# Nanobody against bacterial bS18: a design review

The binder covers a mixed surface on bS18, a small protein of the bacterial small ribosomal subunit. Short helices and loops bring together a greasy patch, an acidic stretch and a few basic side chains. The binder is a nanobody, which reaches this surface mainly through its three CDR loops. Structures and outcomes here are all computed, including every call on whether a swap helps, hurts or leaves binding alone; nothing is measured.

Target, bS18: MIKNCPFCQEKDLEINYQDTETLFRFTSGQAKIITPKRTGVCAKHQRQLAKAIKRARVMGLMPFIRK

Starting nanobody: QVQLVESGGGLVQAGGSLRLSCGASGTSITVLWTGWYRQASGKQRELVASITLDGRTKYADSVKGRFTISRDNAKNTVYLQMNSLKPEDTAVYYCKAIIMSDGRVNSYWGQGTQVTVSS

A model of the two together, with the target as the first chain:
């Protein structure tokens, strides 16, 4: 497991679907979610991140994947 | 490379004020989170204040109402305004930042700055 995951290190750095400024940083120019191998996010928090981004997309706060 | 540079520490009388700065430098960086920790001699390091990229702040109870954390996104700099200082605020203050650079997220610590509050 990735022990240096930023979300594991600091509870105040939370995953919130309404915080699109932070979530946007975890997406590419094509709006794909950046892989945990590149970001260093652990599997648990990557799942939470994906859920939050999906929710933000459904709510119209973030774009869906573009080609 | 990413660097954190702290400044603003020093000696001040009780009731006085100091402003600490934590500047982040590097190519194409985003500072996702910044926290100020302090460590008094013989004590564990404690988180005093933090601020997120979207501006949400949190404070330790011991400093609420006296300390204010803020950020200047244009300068990638976070400030800790410390008012009504008490001798028990004497400690080495460290900034920690969680920074995204080229898609990779890492944490960084400053070297620390001494704050001494005399009675």

Numbering runs straight along each chain, not by an antibody scheme. In the starting model, the binder's K96 (CDR3) pairs with target E10, and its K58 (CDR2) with target D12. R56 (CDR2) pairs with target E14 and D19, while D102 (CDR3) pairs with target R38. L32 (CDR1) and M100 (CDR3) lie against target R25 and F26, and V105 (CDR3) against target P6 and F26. This design is the first reference; each round edits the current one.

## L32Y, K96L and G103R

L32 in CDR1 rests on target R25 and F26. In CDR3, K96 forms a salt bridge with target E10, and G103 only grazes target R38 and T39.

Predicted result — L32Y, K96L and G103R, binder against the target: a large regression from the reference, which stands. The model finds no reliable placement, so no new contacts can be read. One likely contributor is K96L, which removes a positive charge facing an acid, but the three swaps are not separated.

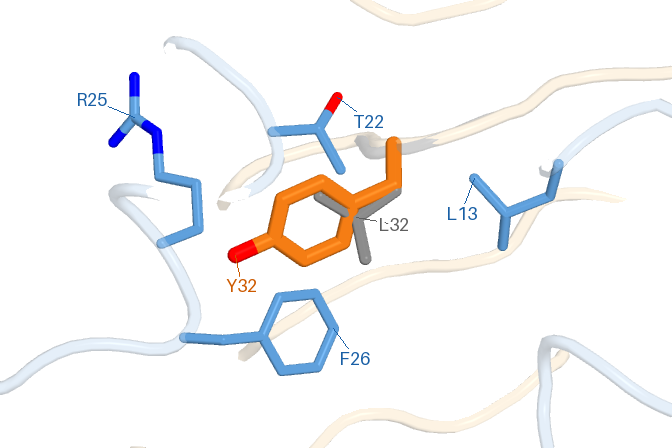
L32Y laid onto the earlier design's pose: old side chain gray, new one orange, target L13, T22, R25 and F26 blue. In every panel, a dashed line is a polar contact in that particular model; a bond that most other predictions lack is treated as absent in the text.

## T30K, L32F, L53V and G103R

T30 (CDR1) hydrogen-bonds to target R25 and packs against it. L32 covers target R25 and F26, L53 (CDR2) sits against target E21, and G103 makes only slight contact.

For T30K, L32F, L53V and G103R, predicted binding to the target is about steady, and the reference stays. K30 now pairs with target E21, F32 reaches target F7, T22 and F26, and R103 lies along target I34 and R38. V53 loses most of its contact, and W33 lets go of target D12. Gains and losses plausibly offset each other.

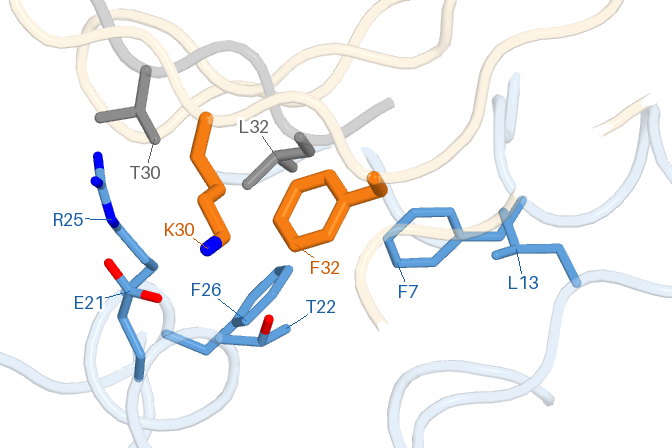
L32F and T30K beside target F7, L13, E21, T22, R25 and F26.

## L53I, R56N, K96R and D102N

L53 packs against target E21. R56 bridges target E14 and D19, K96 bridges target E10, and D102 bridges target R38 while its backbone also hydrogen-bonds there.

The predicted binding call for L53I, R56N, K96R and D102N against the target is a large loss; the reference is unchanged. No trustworthy pose emerges. R56N and D102N each give up a charge that faces its opposite, which may explain part of the drop. K96R keeps its charge, so charge alone says nothing against it.

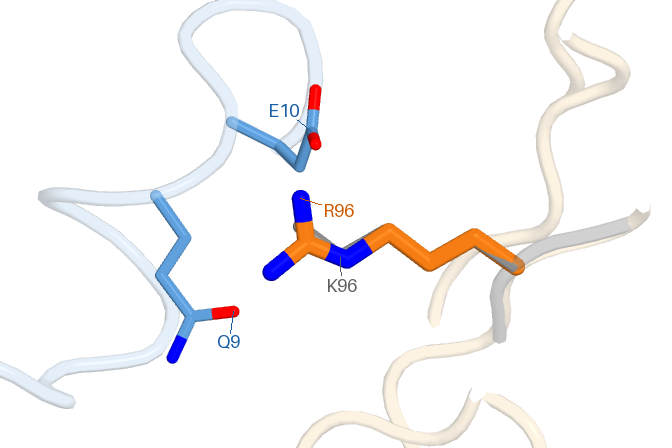
K96R laid onto the earlier design's pose, with target Q9 and E10.

## D54N

D54, in CDR2, lies against target D19, placing two negative charges close together.

In terms of predicted binding, D54N is a large improvement over the reference, and N54 is carried forward. N54 still packs on target D19 and now hydrogen-bonds to it. Removing the like-charge clash is the probable reason, and as a lone swap it earns the credit. R104 (CDR3) also moves against target R38, though both are positive.

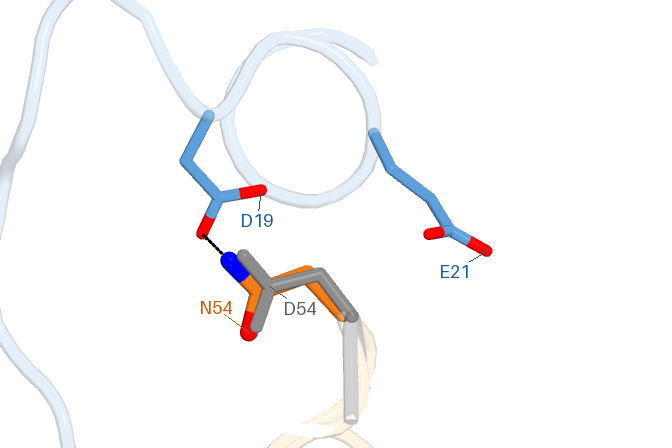
D54N beside target D19 and E21.

## W33Y, T52Y, L53Y and M100I

W33 (CDR1) packs on target E10, D12 and L13. T52 (CDR2) just reaches target D12, L53 sits on target E21, and M100 covers target R25 and F26.

Predicted result — W33Y, T52Y, L53Y and M100I, binder against the target: a large regression from the reference, which stays in place. The binder shifts. The new tyrosines do find partners: Y33 and Y52 both hydrogen-bond to target E10, and Y53 to target D19. But L32 leaves target R25 and F26, and S50 (CDR2) loses its hydrogen bond to target D12. The added bulk may force the shift, at the cost of those contacts.

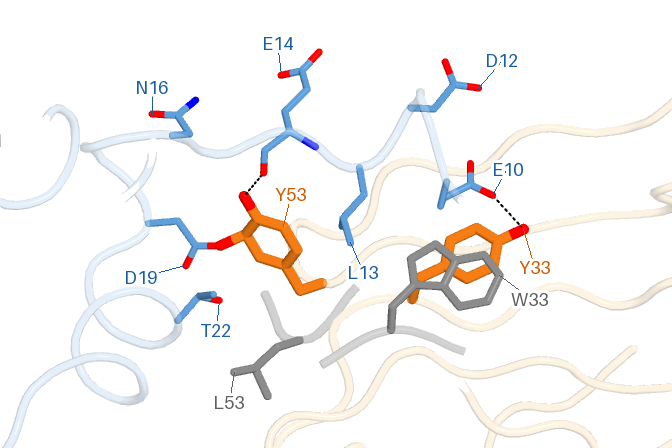
L53Y and W33Y with target E10, D12, L13, E14, N16, D19 and T22.

## T30E, W33I, R104D and V105T

T30 bonds to target R25, and W33 packs on target E10, D12 and L13. R104 sits near the like-charged target R38, and V105 nestles among target P6, F26 and T39.

For T30E, W33I, R104D and V105T, predicted binding to the target is far lower, and the reference holds. The model offers no dependable pose. V105T puts a polar group into a greasy spot, a plausible part of the trouble. On charge alone, E30 and D104 look suited to their basic neighbours, so they don't explain the result.

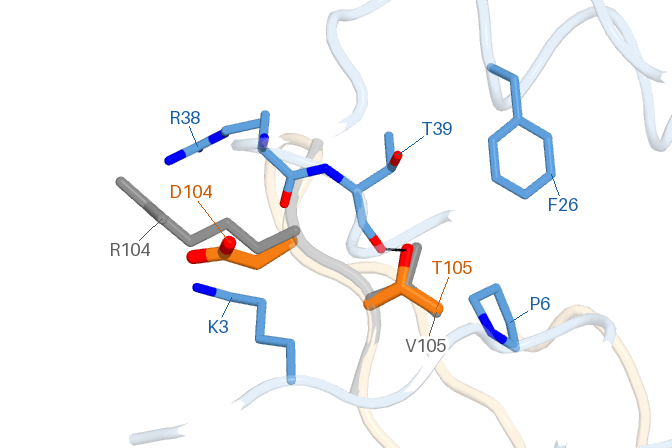
V105T and R104D with target K3, P6, F26, R38 and T39.

## T30Y, G103E, V105L and N106S

T30 touches target R25, G103 skims target I34, R38 and T39, and V105 packs on target P6, F26 and T39. N106 (CDR3) has no steady contact.

The predicted binding call for T30Y, G103E, V105L and N106S against the target is a gain, and all four are carried forward. Y30 keeps both contacts with target R25. E103 forms a salt bridge with target R38 and packs on target I34, while D102 loses its own contacts with R38. L105 adds target F7 to its greasy surroundings. The new charge pair and the larger greasy side chain are likely helpers, though this round doesn't separate them.

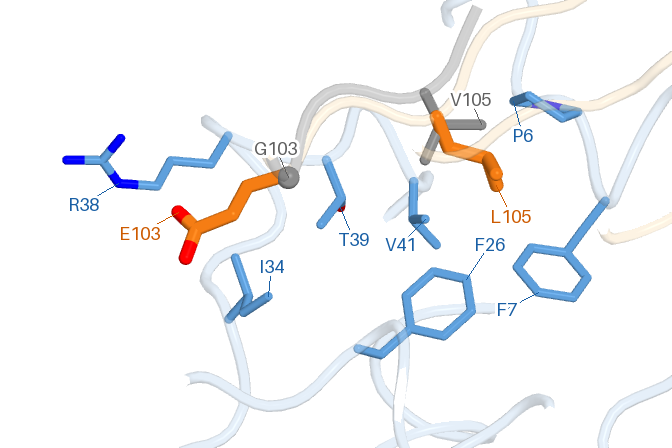
V105L and G103E with target P6, F7, F26, I34, R38, T39 and V41.

## S101R

S101, in CDR3, has no steady contact with the target.

In terms of predicted binding, S101R is about level with the reference, which is kept. R101 touches nothing steadily either, which fits the flat result.

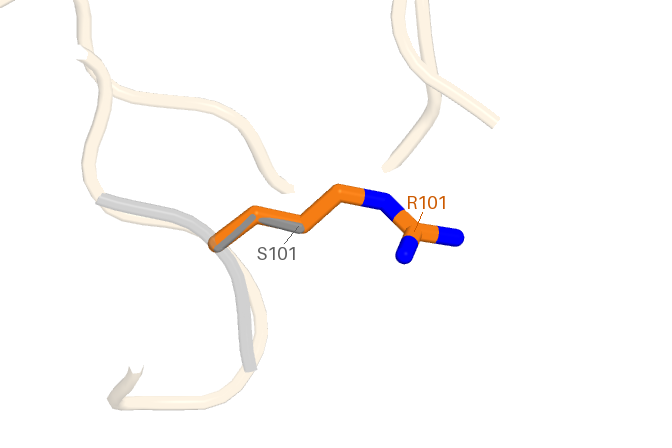
S101R, with no target residue close enough to be drawn.

## N54Q, M100L, E103G and L105V

N54 bonds to target D19, and M100 covers target R25 and F26. E103 pairs with target R38, and L105 packs on target P6, F7 and F26.

Predicted result — N54Q, M100L, E103G and L105V, binder against the target: a large regression from the reference, which remains. Q54 and L100 keep the listed contacts of the residues they replace. G103 loses the salt bridge, V105 loses target F7, and K58 loses its bridge to target D12. Fewer charge pairs probably hurt, but the blame can't be divided.

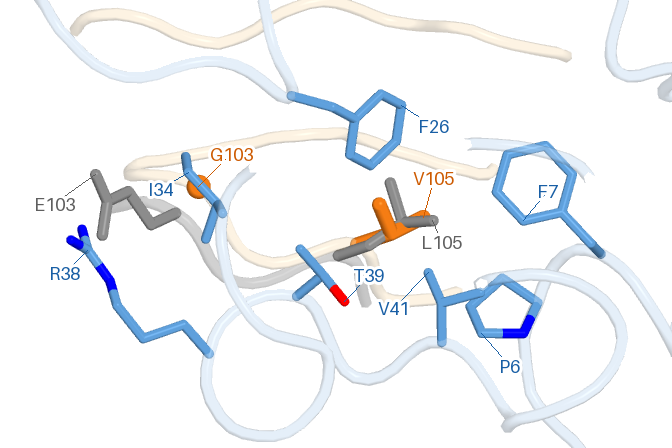
L105V and E103G with target P6, F7, F26, I34, R38, T39 and V41.

## Y30K, N54G, E103D and S107H

Y30 and N54 bond to target R25 and D19 respectively. E103 bridges target R38, and S107 (CDR3) hydrogen-bonds to target Q9.

For Y30K, N54G, E103D and S107H, predicted binding to the target is far lower, and the reference stays. No reliable pose is available. N54G removes the side chain facing target D19, one plausible cost among four changes.

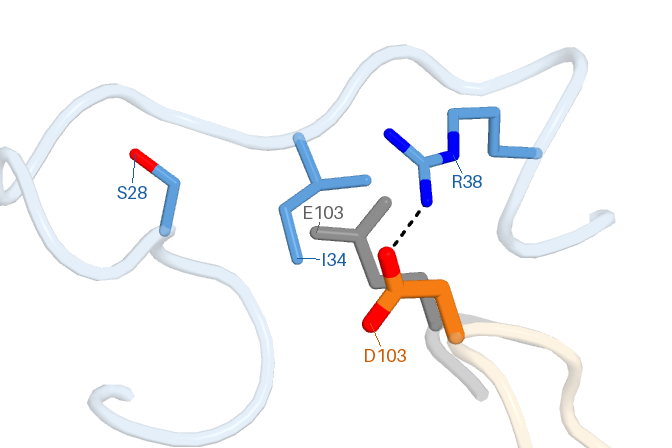
E103D beside target S28, I34 and R38.

## L105V

L105 packs on target P6, F7 and F26, and its backbone pairs with that of target T39.

The predicted binding call for L105V against the target is a loss, so L105 stays in the reference. V105 keeps target P6, F26 and the backbone bond but loses F7. The smaller side chain probably fills the greasy patch less well. E103 also drops its backbone bond to target T39.

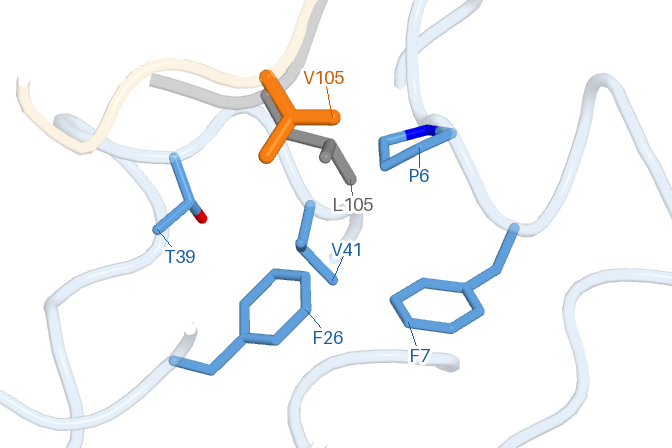
L105V with target P6, F7, F26, T39 and V41.

## Y30W, K96T and M100E

Y30 bonds to and packs on target R25. K96 bridges target E10 and hydrogen-bonds to target Q9, and M100 covers target R25 and F26.

In terms of predicted binding, Y30W, K96T and M100E together are a large step backward from the reference, which is retained. The pose is not dependable. K96T removes the charge facing target E10, and M100E puts a charge beside the greasy F26; either could contribute.

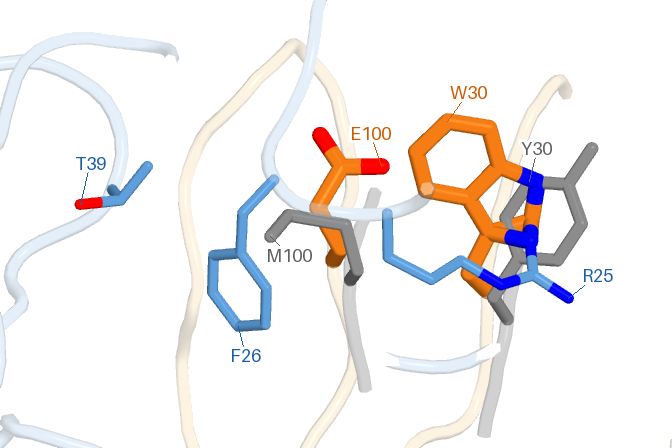
M100E and Y30W with target R25, F26 and T39.

## S50R, I98G and S101R

S50 hydrogen-bonds to target D12. I98 (CDR3) packs on target P6, E10 and L13, while S101 has no steady contact.

Predicted result — S50R, I98G and S101R, binder against the target: an improvement on the reference, and all three are carried forward. R50 bridges target E10, packs on L13 and hydrogen-bonds to the backbone of K11 and D12. G98 gives up its contacts, but W33 now reaches target P6 and F7. R50's charge against the acidic stretch is the likeliest source of the gain, though I98G isn't tested separately.

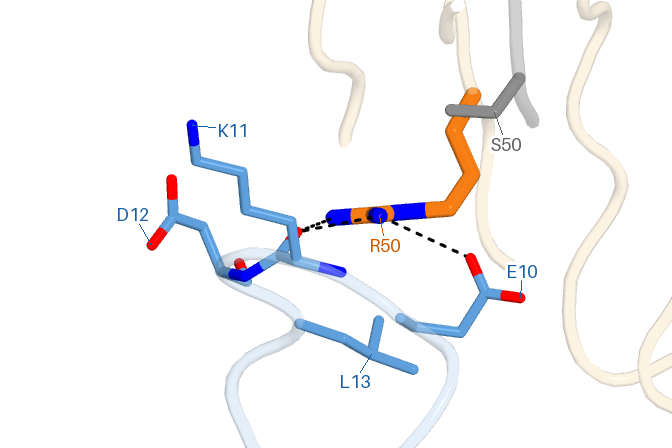
S50R with target E10, K11, D12 and L13.

## L32V, W33F, L105R and S107I

L32 covers target R25 and F26. W33 packs on target P6, F7, E10 and L13 and hydrogen-bonds to E10. L105 fills the greasy patch, and S107 bonds to target Q9.

For L32V, W33F, L105R and S107I, predicted binding to the target is far lower, and the reference is unchanged. The model gives no firm pose. L105R sends a charge into greasy surroundings, a likely contributor.

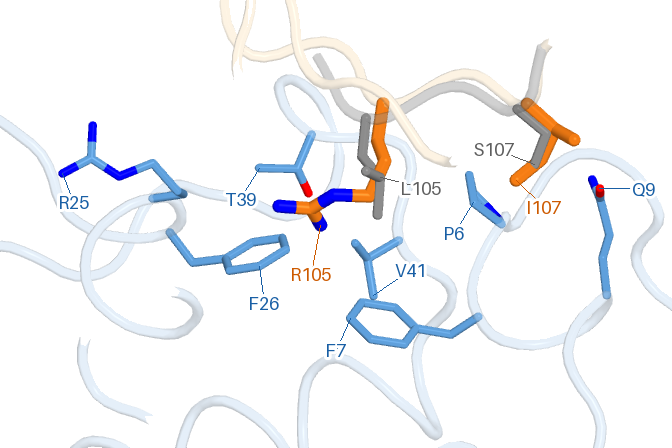
L105R and S107I laid onto the earlier design's pose, with target P6, F7, Q9, R25, F26, T39 and V41.

## Y30R

Y30 hydrogen-bonds to target R25 and packs against it.

The predicted binding call for Y30R against the target is no real change, so Y30 stays. R30 still packs on target R25 but brings a like charge close. The retained packing may offset that cost.

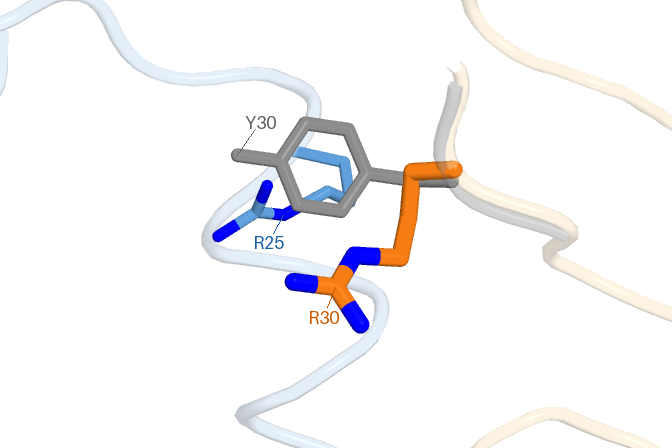
Y30R beside target R25.

## L53Y

L53, in CDR2, packs on target E21.

In terms of predicted binding, L53Y is neither a clear gain nor a loss relative to the reference, which keeps L53. Y53 rests on the same target residue, and L32 picks up target T22. The similar contact fits the steady result.

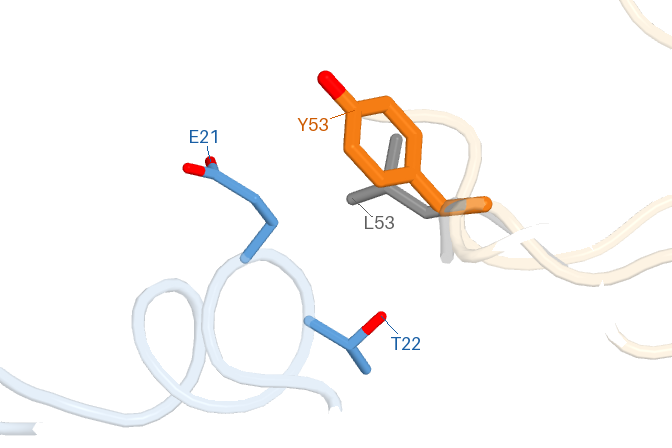
L53Y beside target E21 and T22.

## The design that stands

The best design is the one reached with S50R, I98G and S101R, which also carries D54N, T30Y, G103E, V105L and N106S. It is predicted to bind far better than the start.

Final nanobody: QVQLVESGGGLVQAGGSLRLSCGASGTSIYVLWTGWYRQASGKQRELVARITLNGRTKYADSVKGRFTISRDNAKNTVYLQMNSLKPEDTAVYYCKAGIMRDERLSSYWGQGTQVTVSS

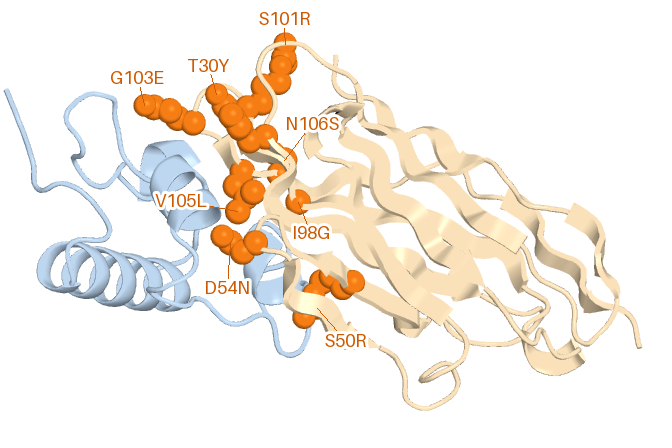
The whole final complex, target pale blue and binder pale orange, with side chains that differ from the start as orange spheres.

## What this target wants from a binder

The predictions favor matching charge to each part of the surface. Facing the acidic stretch, positive side chains at binder positions 50, 58 and 96 suit target E10 and D12. R50 arrived with other swaps, and both losses of charge at 96 came in failed groups, so that support is indirect. Near target D19, the clearest lesson is to avoid D54: a neutral N54 is strongly favored, while Q54 and G54 appear only in groups that fare far worse.

Position 105 wants a large greasy side chain against target P6, F7 and F26. Leucine is predicted to beat valine on its own, and threonine and arginine fall in losing groups. At 103, glutamate suits target R38, though its benefit was never isolated. Keeping W33 and M100 is prudent, since every group that replaces either is predicted to do far worse.

Positions 30 and 53 look more forgiving: Y30R and L53Y alone change little. Position 101 carries no visible contact, so effort is better spent elsewhere.